Mutating a minibinder against a bacterial Tox-HNH-HHH protein

Target sequence: MGNRFYDKEYKGRDIEFKSDNFSNGPRSKESLDRMNRQIDKDALGKEAGTANPHWHFEHDPTKADEMKPILDKLKENNIPWTWGKDAPSF

Starting binder sequence: MSFREIVRRFRRALRELKRLGFEVDPPKRHGRAIVAILVKNGHVIMVQASLEGSRIRVRVKAAEINKESIRFMRLIARVAKRYLGLN

The target is a bacterial Tox-HNH-HHH domain-containing protein, or possibly one domain of it. The site includes its helical residues Arg37, Asp40, Lys41, Leu44, Gly45, Glu47 and Ala48, followed by Gly49 and Thr50 in a loop. The 87-residue binder meets this surface with four strands and nearby loops.

All structures and binding changes here come from computational prediction, not measurement. Each trial is compared with the parent sequence, the best design up to that point. Residues belong to the binder unless marked as the target's.

1. What does p.Pro26Lys/p.Val39Ile do to the starting design? Predicted binding is reduced, so neither mutation is kept. Ile39 rests against target Lys41, which valine only grazed, but loop position 26 loses target Asn3. Neighboring Asp25 also loses Asn3 and its hydrogen bond to the target's Arg4 backbone. Extra positive charge may be unwelcome near these basic target residues, though the two mutations cannot be separated.

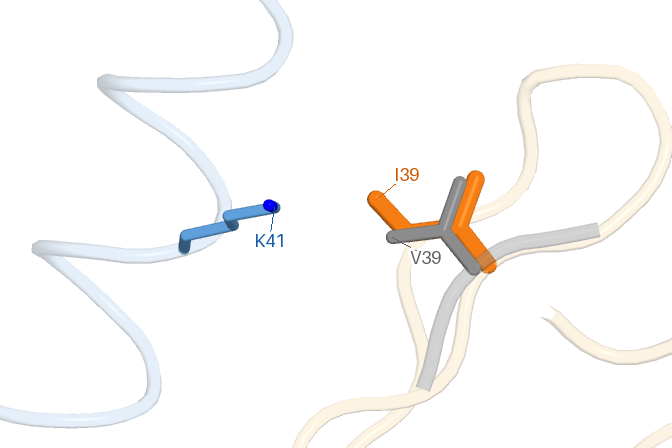
Close-up of p.Val39Ile with target Lys41, showing the old side chain in gray, the new one in orange and the target in blue. Here and below, any dashes link polar atoms that lie close in one sampled model; the text follows the consensus of the predictions, so the two can differ.

2. How does p.Arg59Gln/p.Ala63Asn fare? It is predicted to be severely damaging and is discarded. Arg59 forms a salt bridge with target Glu47 in the parent, while Ala63 sits against target Asp40. The variant has no reliable placement on the target. Neutral glutamine cannot supply the charge pairing, which is one plausible cause.

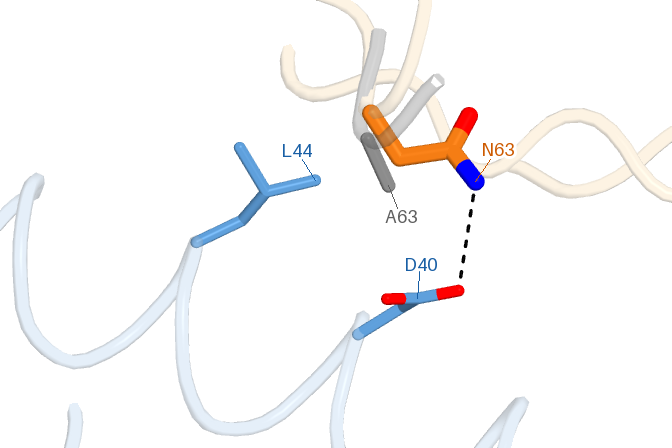
Close-up of p.Ala63Asn with target Asp40 and Leu44.

3. What follows from p.Pro26Glu/p.Ile37Leu/p.Ile45Val? Predicted binding is essentially unchanged, and the parent sequence stays. Glu26 only brushes target Asn3, where proline fitted closely. On strand 2, Leu37 keeps isoleucine's contact with target Lys41 and adds Leu44, while position 45 remains marginal to the interface. Similar-sized hydrophobic side chains seem acceptable at 37.

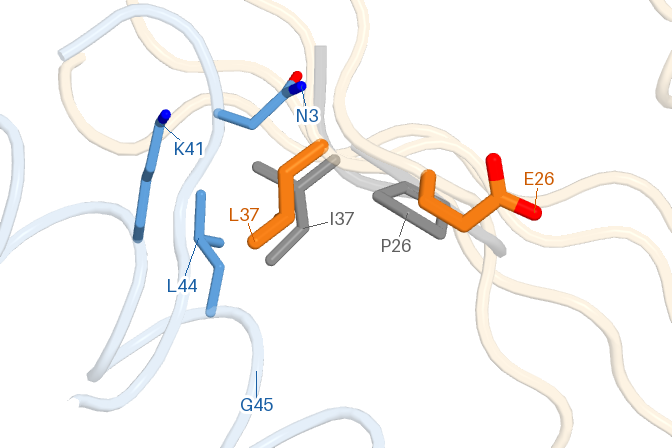
Close-up of p.Ile37Leu and p.Pro26Glu with target Asn3, Lys41, Leu44 and Gly45.

4. What is the effect of p.Arg11Lys/p.Met73Ser? Predicted binding is improved, and this variant becomes the parent sequence. Both positions lie in binder helices and make no consistent target contact before or after. Asp25 actually lets go of target Asn3 and Arg4, and Val44 of target Leu44, so the contacts do not explain the gain.

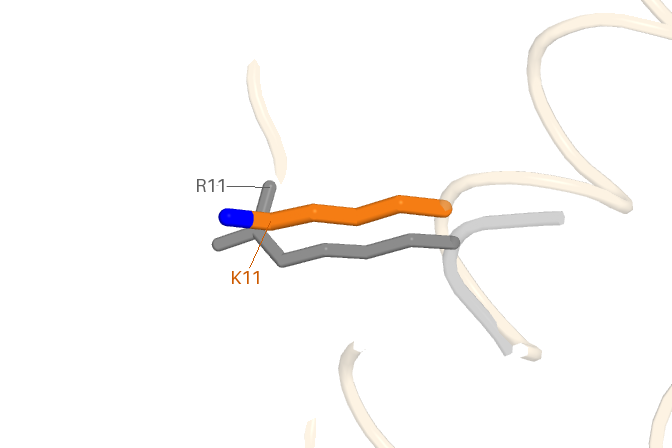
Close-up of p.Arg11Lys, with no target residue near enough to be drawn.

5. How does p.Arg29Ile/p.His30Asn/p.Ile70Arg compare? It is predicted to boost binding, and all three mutations are carried forward. On strand 1, His30 hydrogen-bonds to the target's Gly49 backbone; Asn30 bonds to that of Ala48 instead, still lying against Gly49. Position 29 loses a faint touch on target Thr50, and position 70 stays off the interface. A compact amide may suit the exposed backbone at the helix end, but its contribution is not isolated.

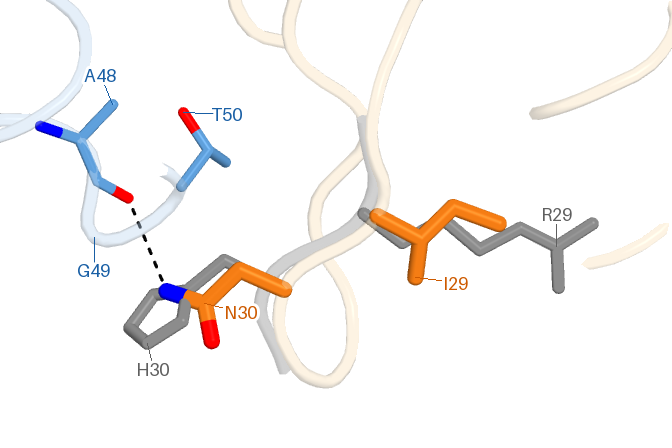
Close-up of p.His30Asn and p.Arg29Ile with target Ala48, Gly49 and Thr50.

6. What happens with p.Asn30His/p.Val35Glu/p.Val39Ile? The variant ranks far lower and is dropped. His30 lies against target Thr50 without asparagine's backbone bond. Glu35 hydrogen-bonds to target Thr50 but gives up valine's contact with Ala48, and Ile39 stays peripheral. The Arg59 salt bridge and Lys28's contact with target Thr50 also vanish. A charge on this small nonpolar patch may shift the whole fit.

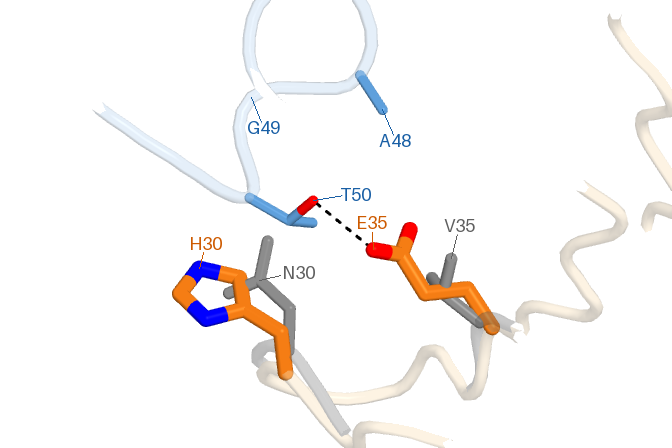
Close-up of p.Asn30His and p.Val35Glu with target Ala48, Gly49 and Thr50, the old binder laid onto the new pose.

7. What does p.Asp25Ile/p.Ile45Leu/p.Met46Leu do? It is predicted to diminish binding sharply, so the parent stands. Leu46 meets target Leu44 as methionine did, and position 45 still only skims it. Ile25 touches target Lys41 but cannot replace aspartate's salt bridge, making that lost charge pair the likeliest explanation.

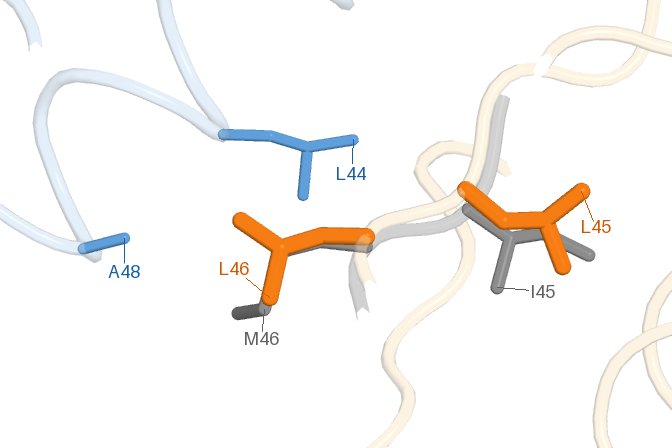
Close-up of p.Met46Leu and p.Ile45Leu with target Leu44 and Ala48.

8. How is binding affected by p.Phe10Val/p.Asn30Ser? The pair is predicted to be tolerated, ranking about level, and is not adopted. Position 10, in helix 1, has no lasting target contact either way. Ser30 trades asparagine's bond to the target's Ala48 backbone for one to Gly49, suggesting that more than one polar side chain can serve here.

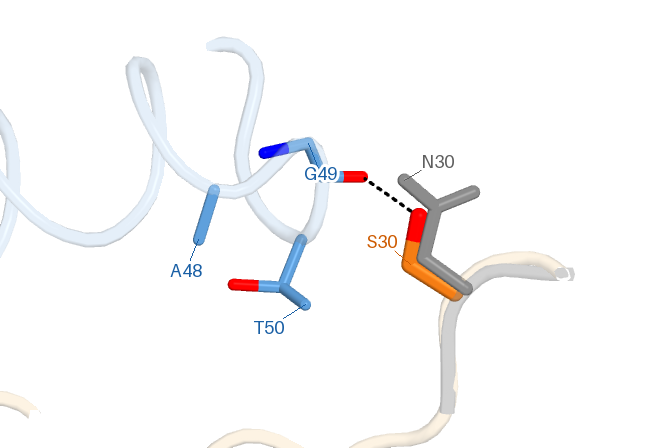
Close-up of p.Asn30Ser with target Ala48, Gly49 and Thr50.

9. Where does p.Asp25Tyr/p.Arg59Lys rank? It ranks far lower and is set aside. Lys59 preserves the salt bridge to target Glu47, and Val44 regains target Leu44. Tyr25, however, merely leans on target Lys41 where aspartate paired with its charge. This again points to position 25, although a cost from the shorter Lys59 cannot be excluded.

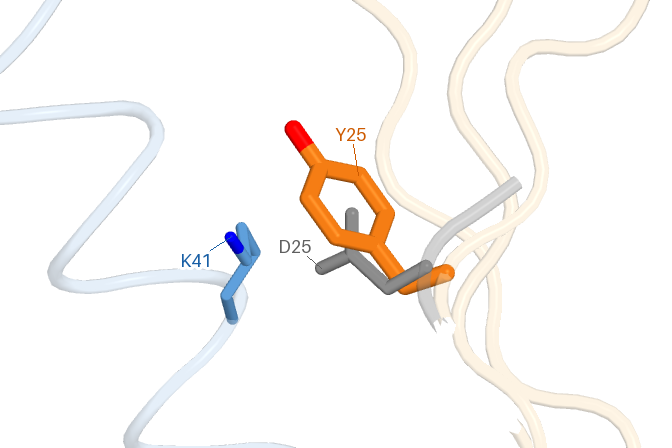
Close-up of p.Asp25Tyr with target Lys41.

10. What comes of p.Asp25Ala/p.Lys28Phe/p.Gly42Leu? The combination is predicted to destabilize the complex greatly and is rejected. The parent's Asp25 pairs with target Lys41, Lys28 lies on target Thr50, and Gly42 grazes target Arg37. The variant's position is too uncertain to read new contacts. Lost charge, added bulk and the removal of a flexible loop glycine could all contribute.

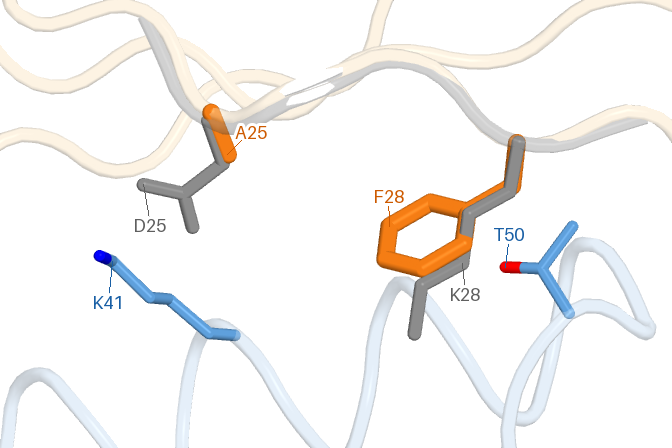
Close-up of p.Lys28Phe and p.Asp25Ala with target Lys41 and Thr50, the variant laid onto the earlier design's pose.

11. What is the result of p.Asp25Arg/p.Ile37Ser/p.Gln48Gly? Predicted binding is greatly reduced, leaving the parent in place. No dependable bound arrangement emerges. Arginine would put a like charge beside target Lys41, and serine would remove Ile37's hydrophobic cover from that same lysine. Gln48 has little contact with target Ala48 to lose, but glycine might weaken strand 3.

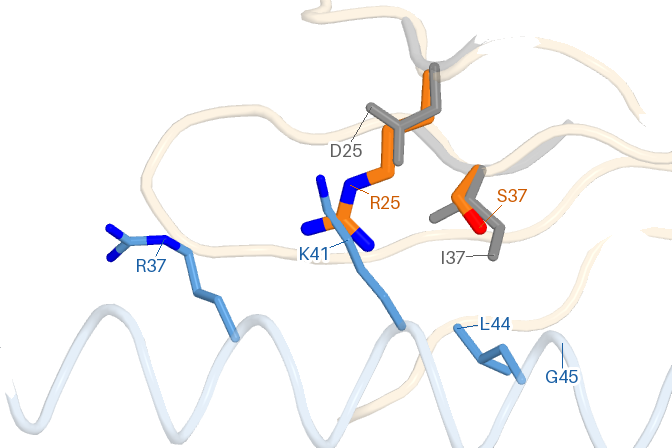
Close-up of p.Ile37Ser and p.Asp25Arg with target Arg37, Lys41, Leu44 and Gly45, the variant laid onto the earlier design's pose.

12. How does p.Lys28Asn/p.Val44Glu/p.Met46Leu perform? It is predicted to be highly damaging and is not retained. In the parent, Lys28 meets target Thr50, Met46 meets target Leu44, and Val44 nestles among target Arg37, Asp40 and Lys41. The variant cannot be placed with confidence. Despite the basic neighbors, glutamate at 44 might be partly buried beside the target's acidic Asp40.

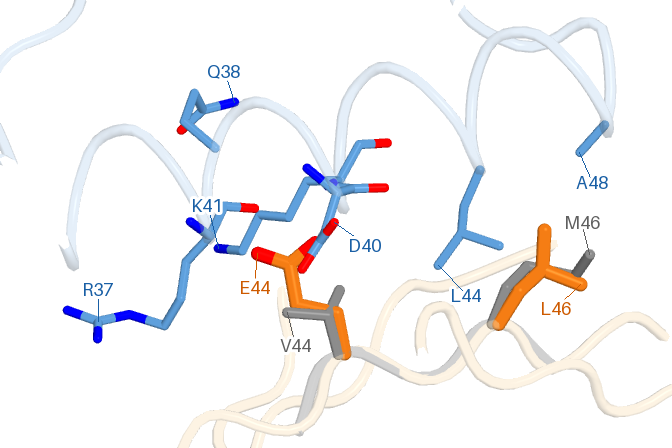
Close-up of p.Val44Glu and p.Met46Leu with target Arg37, Asp40, Lys41 and Leu44, the variant laid onto the earlier design's pose.

13. What does p.Val35Pro/p.Val44Ser/p.Arg59Gln bring? A large loss of binding is predicted, and the parent remains. Pro35 keeps target Ala48 and Thr50, though proline suits strands poorly. Ser44 holds only target Asp40, losing Arg37 and Lys41, while Gln59 disengages from target Glu47. New contacts elsewhere, including Ile37 and Ala63 with target Leu44, apparently fail to compensate.

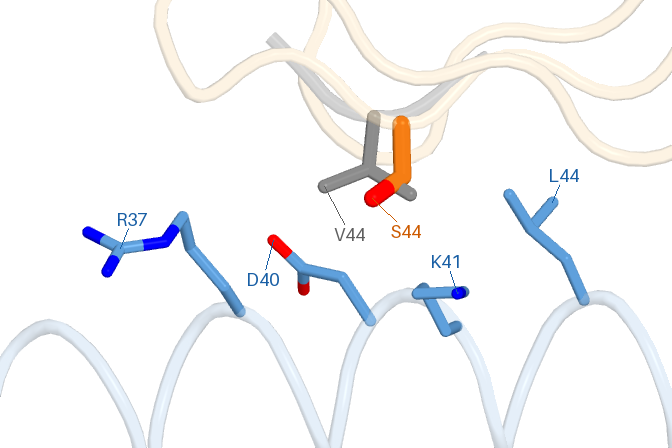
Close-up of p.Val44Ser with target Arg37, Asp40, Lys41 and Leu44.

14. What is the outcome of p.Ile29Leu/p.Ala77Gly? Predicted binding is about the same, so the parent is kept. Leu29 just reaches target Thr50, unlike isoleucine, and position 77 in helix 2 remains out of contact. The result fits their minor part in the interface.

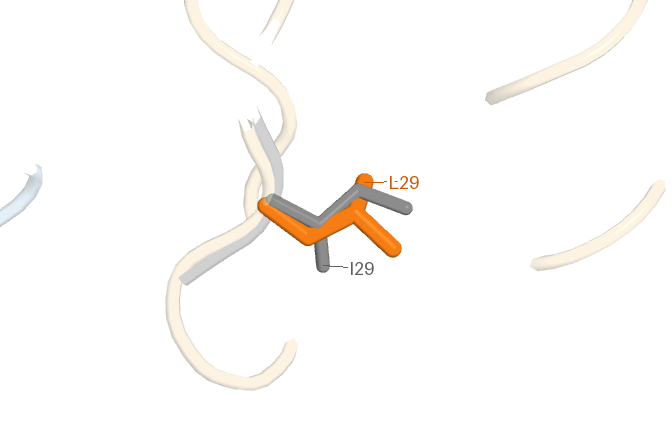
Close-up of p.Ile29Leu, with no target residue near enough to be drawn.

15. How does the complex respond to p.Val44Phe/p.Met46Phe? Strong destabilization is predicted, and both mutations are discarded. Val44 and Met46 sit side by side on strand 3, facing the target helix from Arg37 to Leu44. The variant finds no convincing binding position, perhaps because two rigid rings overfill this close-fitting region.

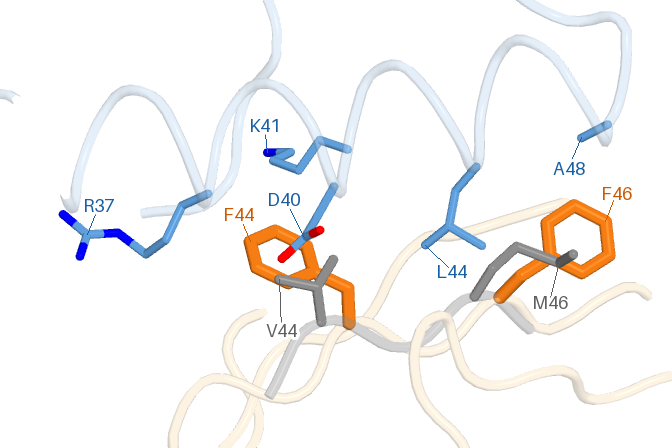
Close-up of p.Val44Phe and p.Met46Phe with target Arg37, Asp40, Lys41, Leu44 and Ala48.

16. What happens under p.Asp25Glu/p.Asn30Leu/p.Met46Tyr? The variant ranks much lower and is dropped. Its contacts cannot be reliably modelled. Glutamate retains the charge facing target Lys41 but lengthens the side chain, leucine cannot make Asn30's hydrogen bond to target Ala48, and tyrosine adds bulk over target Leu44. Any of these could matter.

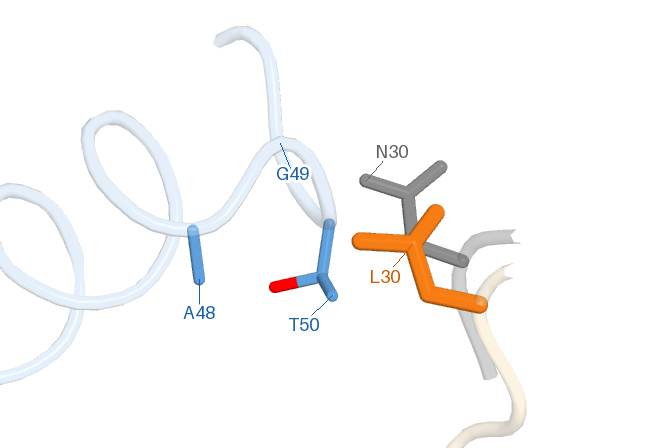
Close-up of p.Asn30Leu with target Ala48, Gly49 and Thr50.

17. How does p.Val44Pro/p.Arg59Lys/p.Ala63Ile turn out? It is predicted to diminish binding markedly and is not taken up. Lys59 maintains the bridge to target Glu47, and Ile63 adds target Leu44 to alanine's contact with Asp40. Pro44, like serine earlier, loses target Arg37 and Lys41. That loss, or proline's disruption of the strand, may outweigh the added packing.

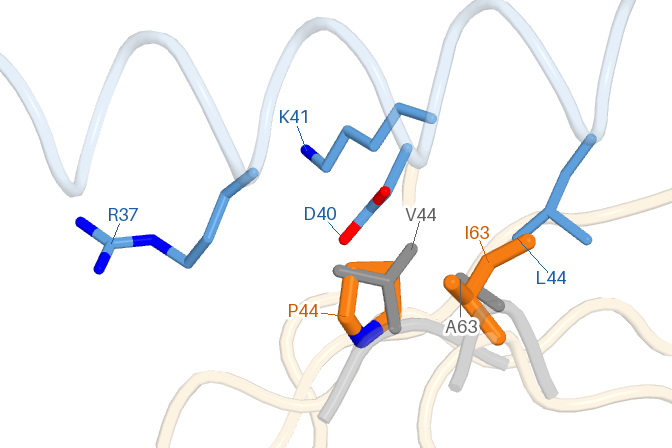
Close-up of p.Val44Pro and p.Ala63Ile with target Arg37, Asp40, Lys41 and Leu44.

18. What effect has p.Ile37Phe/p.Ile45Ser? Predicted binding falls steeply, and the parent is unchanged. Phe37 still meets target Lys41, and Ser45 stays marginal, but Lys28 and Asn30 lose their contacts with target Ala48, Gly49 and Thr50. The larger ring may displace the sheet, or serine may weaken its hydrophobic support.

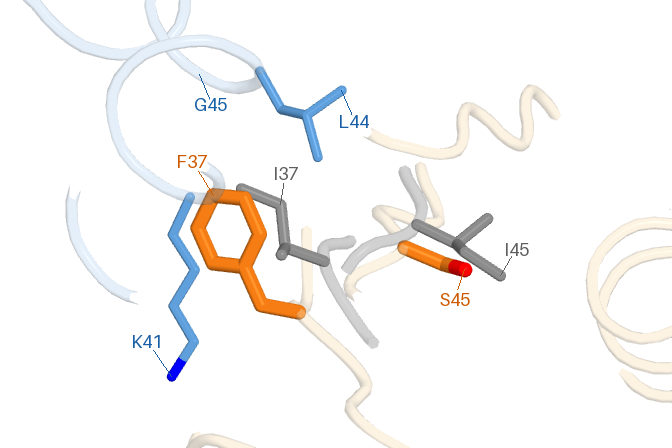
Close-up of p.Ile37Phe and p.Ile45Ser with target Lys41, Leu44 and Gly45.

19. What does p.Val35Tyr/p.Met46Phe do? It is predicted to be very damaging and is rejected. The parent's Val35 fits against target Ala48 and Thr50, and Met46 against target Leu44. No trustworthy arrangement is found for the variant, consistent with aromatic rings crowding the helix, though neither mutation is tested alone.

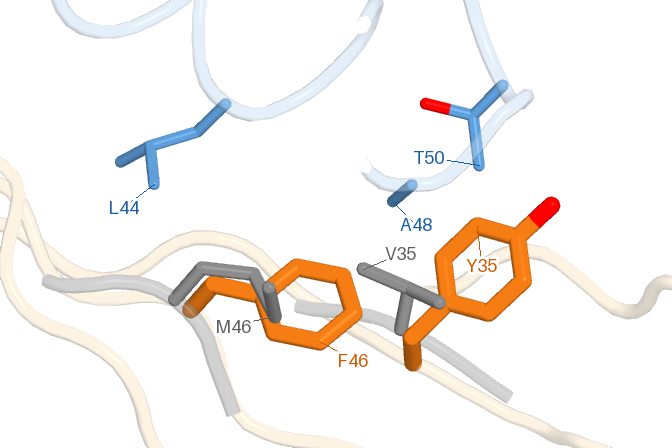
Close-up of p.Met46Phe and p.Val35Tyr with target Leu44, Ala48 and Thr50.

The best design overall comes from trial 5 and carries p.Arg11Lys/p.Arg29Ile/p.His30Asn/p.Ile70Arg/p.Met73Ser. It ranks far higher than the start, with a confidently predicted interface. Of the five changed residues, only Asn30 contacts the target consistently, so the predicted gain may be partly indirect.

Final binder sequence: MSFREIVRRFKRALRELKRLGFEVDPPKINGRAIVAILVKNGHVIMVQASLEGSRIRVRVKAAEINKESRRFSRLIARVAKRYLGLN

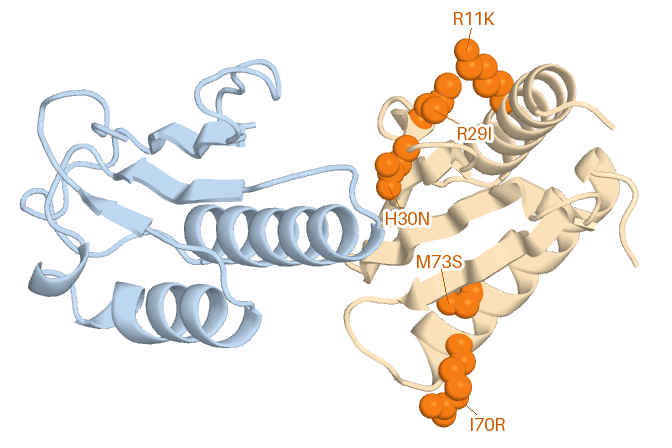
The whole final complex, with the target in pale blue, the binder in pale orange and side chains that differ from the start as orange spheres.

For this target, the predictions favor a moderately sized hydrophobic patch flanked by complementary charges. Val35 covers target Ala48 and Thr50, isoleucine or leucine at 37 covers target Lys41, Val44 fits among target Arg37, Asp40 and Lys41, and Met46 meets target Leu44. Asp25 pairs with target Lys41, while Arg59 and Lys61 pair with target Glu47. At the edges, Ala63 rests on target Asp40, Lys28 rests on target Thr50, and a small polar residue at 30, asparagine or serine, bonds to the target backbone at Ala48 or Gly49.

Since mutations are always combined, the cautions are inferences. The predictions disfavor replacing Asp25 or Arg59, putting aromatic rings at 35, 37, 44 or 46, and introducing proline, serine or glutamate into the hydrophobic patch. They favor preserving this close fit and its salt bridges over adding bulk to gain contacts.